The target was large ribosomal subunit protein uL24 from Methanomicrobiales: MVRIVSKQPRKQRKARYNAPNHTRGRFLSAALSPELRGKYNSRRTRVVKGDTVKVLRGDFAGDEGVVDAVDMKACRLVVHGVMVTKADGTEVPRPVDPSNVQITKLNLKDKLREERLGGGA

The starting antibody Fv, numbered sequentially along each chain, was: VH: EVQLQQSGAELVKPGASVKLSCKASGYTFSLKKIYWVKQRPGQGPEWIGEINTDNGKTKFNEKFKSKATLTVDKSSSTAYIQLSSLTSEDSAVYYCSSPDLDKDTIFVLDYWGQGTTLTVSS VL: DVVMTQTPKFLLVSAGDRVTITCKASQSLKDYLAWYQQKPGQSPKLLIYYASDRHTGVPDRFTGSGYGTDFTFTISAVQAEDLAVYFCQQSYTRRLTFGGGTKLEIK

Every structure and outcome here was computed, and no binding was measured.

## Candidate 1

We began with heavy K57R + heavy D104T + light S91Y. Heavy K57 hydrogen-bonded to the backbone of target D59 and A61, heavy D104 grazed the target, and light S91's backbone bonded to target H80. The predicted outcome was essentially no change, so the start remained the current lead. The arginine kept only the A61 bond, and the tyrosine added packing on H80, perhaps offsetting losses.

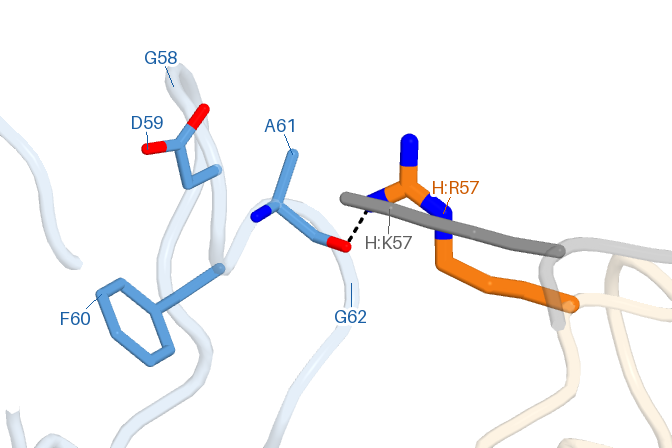
Heavy K57R near target D59 and A61, with the old side chain gray, the new orange and the target blue. The close-ups each come from a single predicted structure, whose polar contacts are dashed; the text counts only contacts that most of the models share.

## Candidate 2

Next came light Y32F + Y92R + T93I + R94A. The old residues contacted target D68 and H80, H80 and M83, E91, and D63, respectively. Carrying these substitutions, the binder was predicted to bind far worse. No reliable pose emerged, but removing the tyrosine's hydrogen bond to D68 and the arginine's salt bridge to D63 may have contributed.

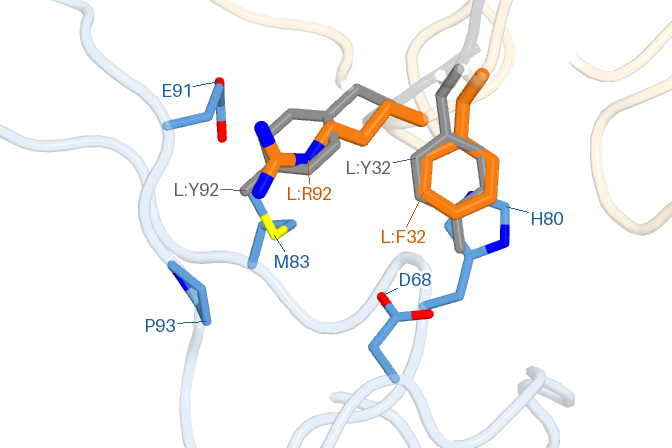
Light Y92R + Y32F near target D68, H80 and M83.

## Candidate 3

Heavy K32Y + light Y32L + light Y92G replaced a lysine paired with target E64 and both tyrosines contacting target H80. Predicted affinity dropped sharply. The binder could not be placed confidently; losing a charge and two rings' packing was a plausible cause.

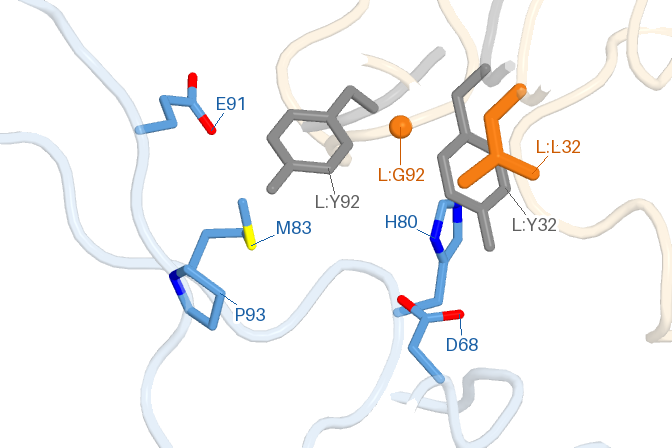
Light Y92G + Y32L near target D68, H80 and M83.

## Candidate 4

Heavy D104E + light Y32E + light R94T altered a marginal contact and the partners of target D68 and D63. Modelled binding deteriorated greatly. The pose was uncertain, though a glutamate near D68 would be expected to repel it.

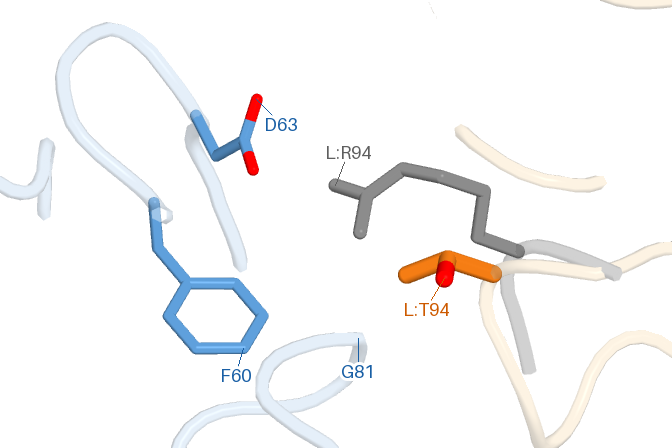
Light R94T, laid onto the earlier pose, near target F60, D63 and G81.

## Candidate 5

Heavy K32R + heavy F107S + light T93K changed residues resting against target E64, H80 and G81, and E91, respectively. Predicted binding was far down against the current lead. With no dependable pose, losing the phenylalanine's bulk was only one suspect.

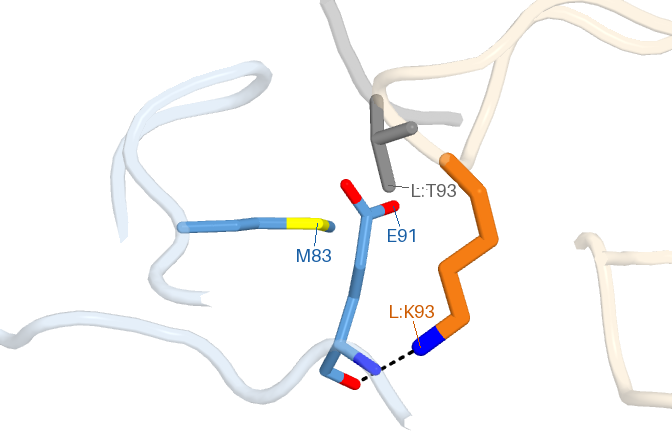
Light T93K near target M83 and E91.

## Candidate 6

We then saw heavy N55E + heavy K59R + heavy D102N + light Q27E. Heavy N55 and D102 brushed target G62 and K105, heavy K59 paired with target D63, and light Q27 lay against target E91. The predicted outcome was a decline. New bonds reached target K54, D59 and K105, but packing on E91 and heavy I106's packing on target H80 disappeared. Placing a glutamate beside E91 may have outweighed the gains.

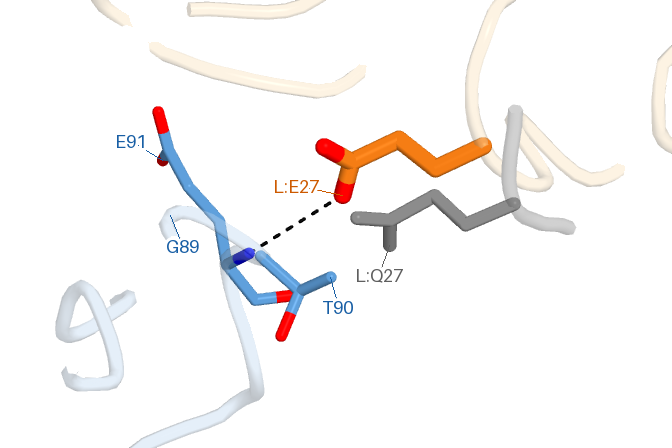
Light Q27E near target G89, T90 and E91.

## Candidate 7

In heavy D104G + heavy F107L + light Y92L, the aspartate had skimmed target T52, V66 and K105, the phenylalanine had covered target H80 and G81, and the tyrosine had contacted H80 and target M83. This variant was predicted to bind better and became the current lead, carrying all three forward.

Light L92 kept only the M83 packing, and heavy L107 made little contact. Elsewhere, heavy K57 bonded to target G58's backbone, heavy I106 packed on target G65, and light K30 formed a salt bridge with target D68. Smaller side chains may have let these neighbours settle closer.

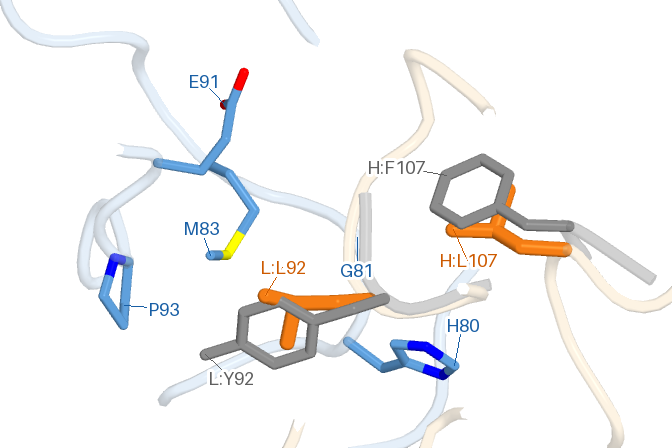
Light Y92L + heavy F107L near target H80, G81 and M83.

## Candidate 8

Heavy N55R + heavy L107V + light Y32D replaced faint contacts around target G62 and H80, plus the tyrosine bonded to target D68. Predicted affinity fell steeply. The pose shifted, neither new heavy residue held a steady contact, and D68 lost both that bond and its bridge to light K30, possibly through repulsion by the new aspartate.

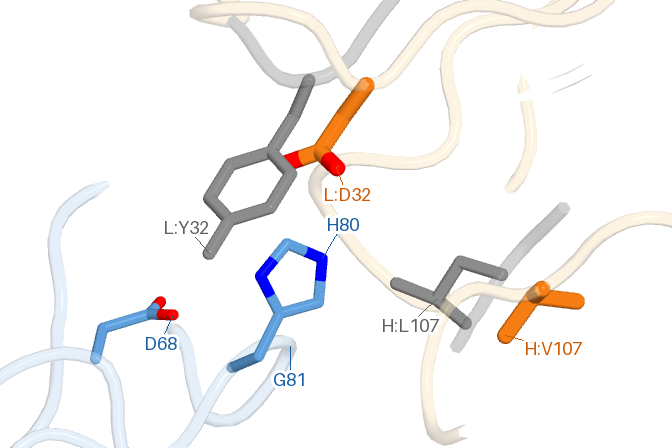
Light Y32D + heavy L107V near target D68, H80 and G81.

## Candidate 9

Heavy N52S + heavy G104T + heavy L107D + light Y32F changed an asparagine bonded to target G62's backbone, two glancing contacts, and the tyrosine on target D68. Computed binding worsened markedly. The phenylalanine still packed on D68 and target H80, but the G62 bond and both polar links to D68 vanished. Packing alone apparently could not compensate.

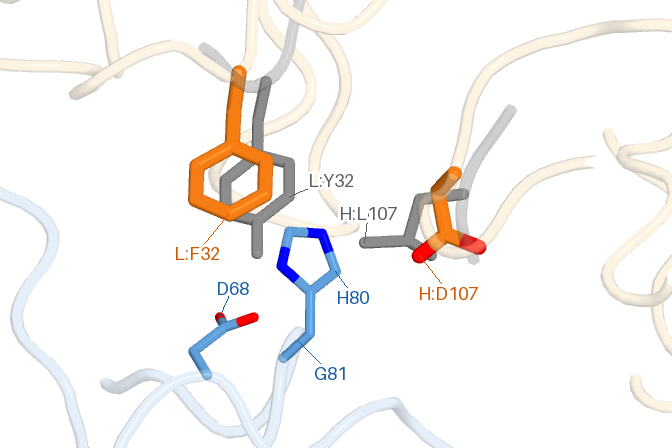
Light Y32F + heavy L107D near target D68, H80 and G81.

## Candidate 10

Heavy K33R + light Y32Q + light R94D altered two partners of target D63 and one of target D68. Light R94 also bonded to the backbone of target E64 and G81. Modelled binding was well below the current lead's. Heavy R33 merely grazed D63, light Q32 engaged only target H80, and light D94 set negative charge beside D63, likely turning attraction into repulsion.

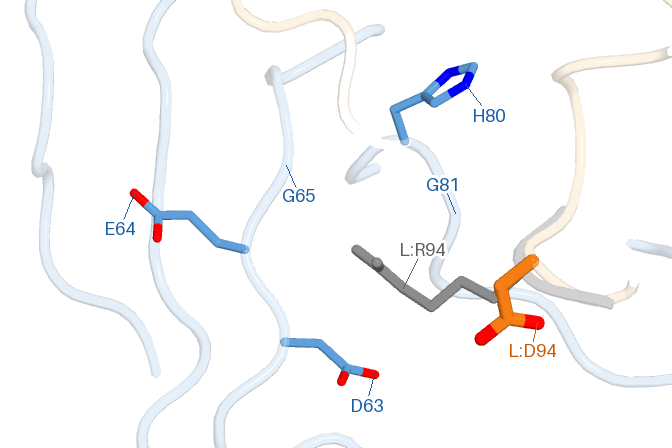
Light R94D near target D63, E64 and G81.

## Candidate 11

Heavy K33T + light Y32S + light T93Y replaced contacts with target D63, D68 and H80, and M83 and E91, respectively. The predicted outcome was a large decline. No trustworthy pose remained; threonine and serine were perhaps too short to reach the two aspartates.

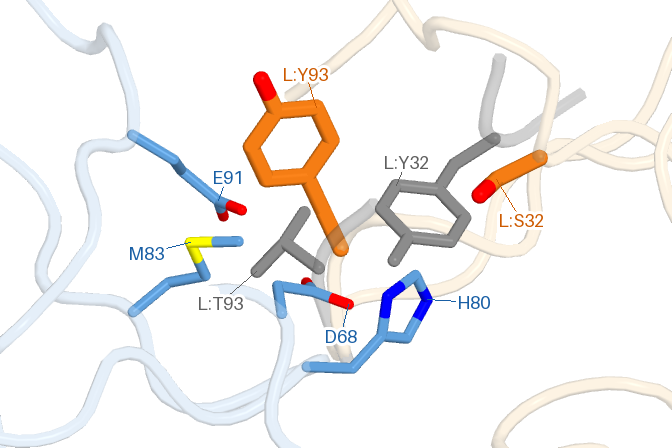
Light T93Y + Y32S near target D68, H80, M83 and E91.

## Candidate 12

In heavy G104Q + heavy L107E + light L92F, the old residues had grazed target V66 and K105, brushed target H80 and G81, and packed on target M83, respectively. This binder was expected to bind much worse. The phenylalanine retained M83 and the glutamine reached target L106's backbone, while target D63 traded heavy K33 for heavy K57. That rearrangement suggested a poorer fit, without identifying a culprit.

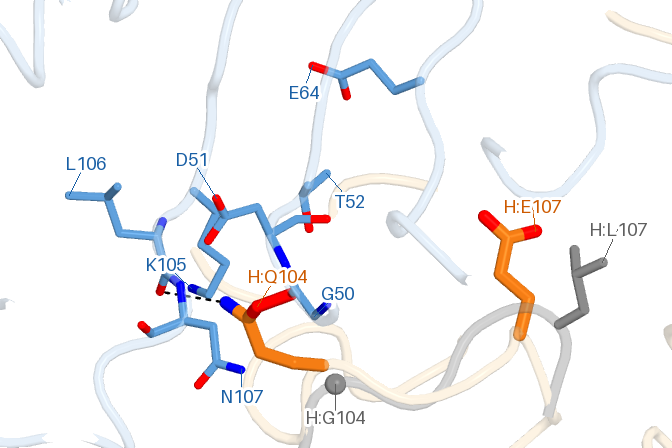
Heavy G104Q + L107E near target K105 and L106, with the old binder laid onto the new pose.

## Candidate 13

Heavy K59R + heavy I106F + light Y50F + light T93S changed contacts with target D63, G65, H80, and M83 and E91, respectively. Predicted affinity went up, and all four substitutions entered the current lead.

Heavy F106 spread across target T52, E64 and G65, where glycine's lack of a side chain plausibly left room for a flat ring. Light S93 hydrogen-bonded to E91, and heavy R59 kept the salt bridge. Light F50 let go of H80 while heavy L107 packed against it. No single substitution could be credited.

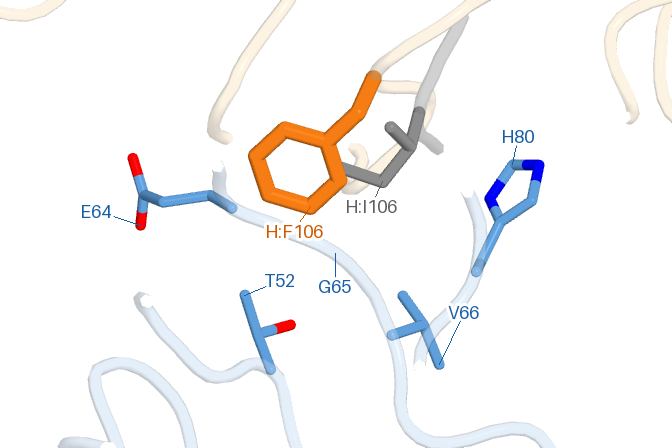
Heavy I106F near target T52, E64 and G65.

## Candidate 14

Heavy F106M + heavy L107D + light S91G + light L92M replaced that ring, two contacts with target H80, and the leucine on target M83. Predicted binding deteriorated severely. The glycine preserved the backbone bond to H80, but the other three only skimmed the target, so lost packing was a likely cause.

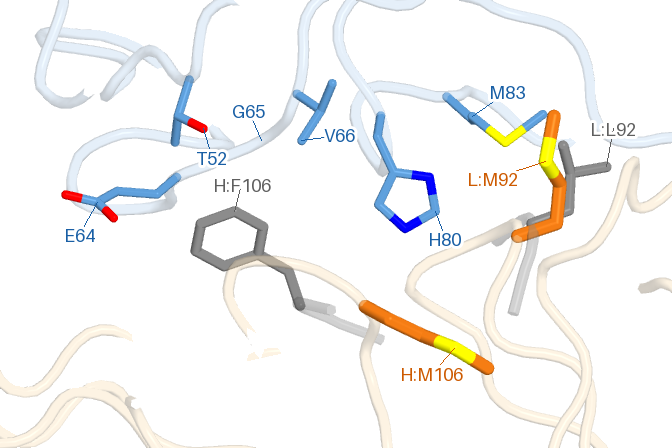
Heavy F106M + light L92M near target T52, G65, H80 and M83.

## Candidate 15

Heavy R59S + heavy L107I + light Y32P altered the partners of target D63, H80 and D68, respectively. Computed binding was sharply down. The serine made no steady contact, the isoleucine loosened from H80, and the proline touched only H80. Releasing links to both aspartates probably mattered.

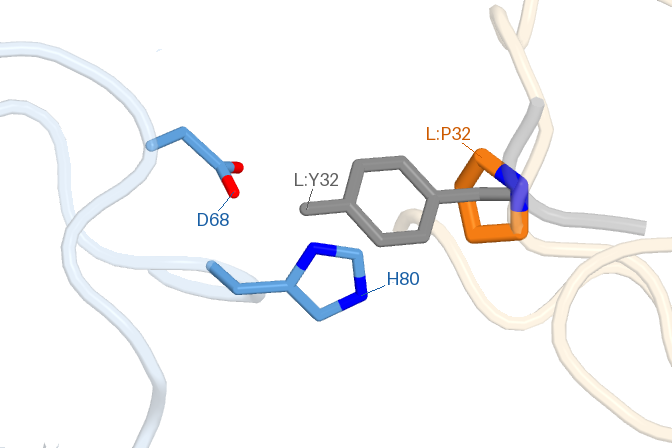
Light Y32P near target D68 and H80.

## Candidate 16

Heavy L107F + light Y32F + light S93T + light R94T changed the leucine on target H80 and residues bonded to target D68, E91 and D63. The predicted outcome was a decline. Heavy F107 added packing on target G81 and light T93 on target M83, but all three polar links disappeared, which likely cost more.

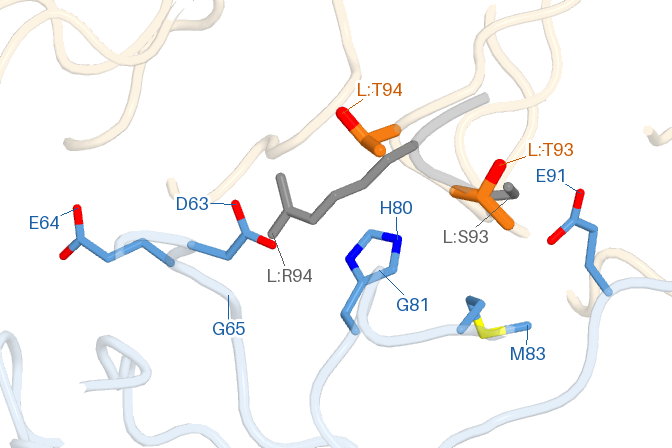
Light R94T + S93T near target D63, G81, M83 and E91.

## Candidate 17

Heavy K33R + heavy F106L + light L92Q + light R94S replaced two partners of target D63, the ring over target G65, and the leucine on target M83. With these, the binder was predicted to bind far worse. Its placement was unreliable, so weakened charge pairing and packing remained conjecture.

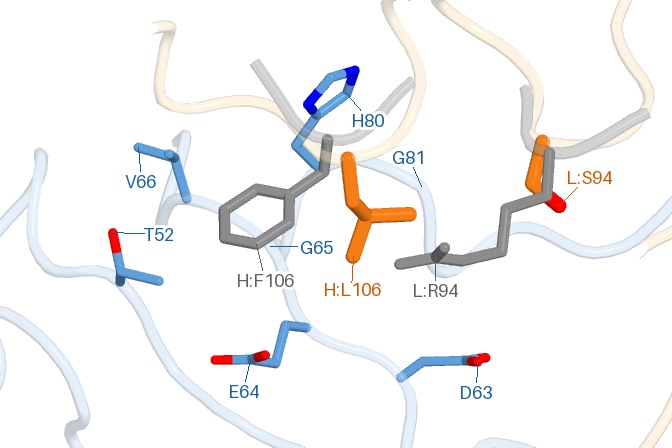
Heavy F106L + light R94S, laid onto the earlier pose, near target T52, D63, G65 and G81.

## What the predictions favored

The best design was candidate 13, with a confidently modelled interface and far better predicted binding than the start: VH: EVQLQQSGAELVKPGASVKLSCKASGYTFSLKKIYWVKQRPGQGPEWIGEINTDNGKTRFNEKFKSKATLTVDKSSSTAYIQLSSLTSEDSAVYYCSSPDLDKGTFLVLDYWGQGTTLTVSS VL: DVVMTQTPKFLLVSAGDRVTITCKASQSLKDYLAWYQQKPGQSPKLLIYFASDRHTGVPDRFTGSGYGTDFTFTISAVQAEDLAVYFCQQSLSRRLTFGGGTKLEIK

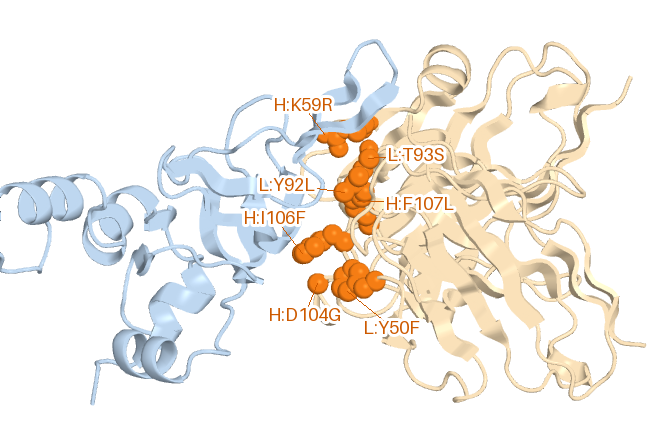
The final complex, with the target pale blue, the binder pale orange and changed side chains as orange spheres.

Substitutions always came in groups, so these preferences were inferences. The predictions favored positive side chains around target D63: lysine at heavy 33, lysine or arginine at heavy 59, and arginine at light 94. Target D68 suited light K30 and light Y32, whose hydroxyl bonded to it while the ring also packed on target H80. Every candidate replacing light Y32 or R94 fared worse.

They also favored an aromatic ring at heavy 106 over target T52, E64 and G65, leucines at heavy 107 and light 92 against target H80 and M83, glycine at heavy 104, and a small hydroxyl-bearing residue at light 93 for target E91. Heavy N52 and K57 held the target backbone from D59 to G62.

The changes to avoid were acids near target D63, D68 or E91 or at heavy 107, and giving up the polar links to those target acids for packing alone.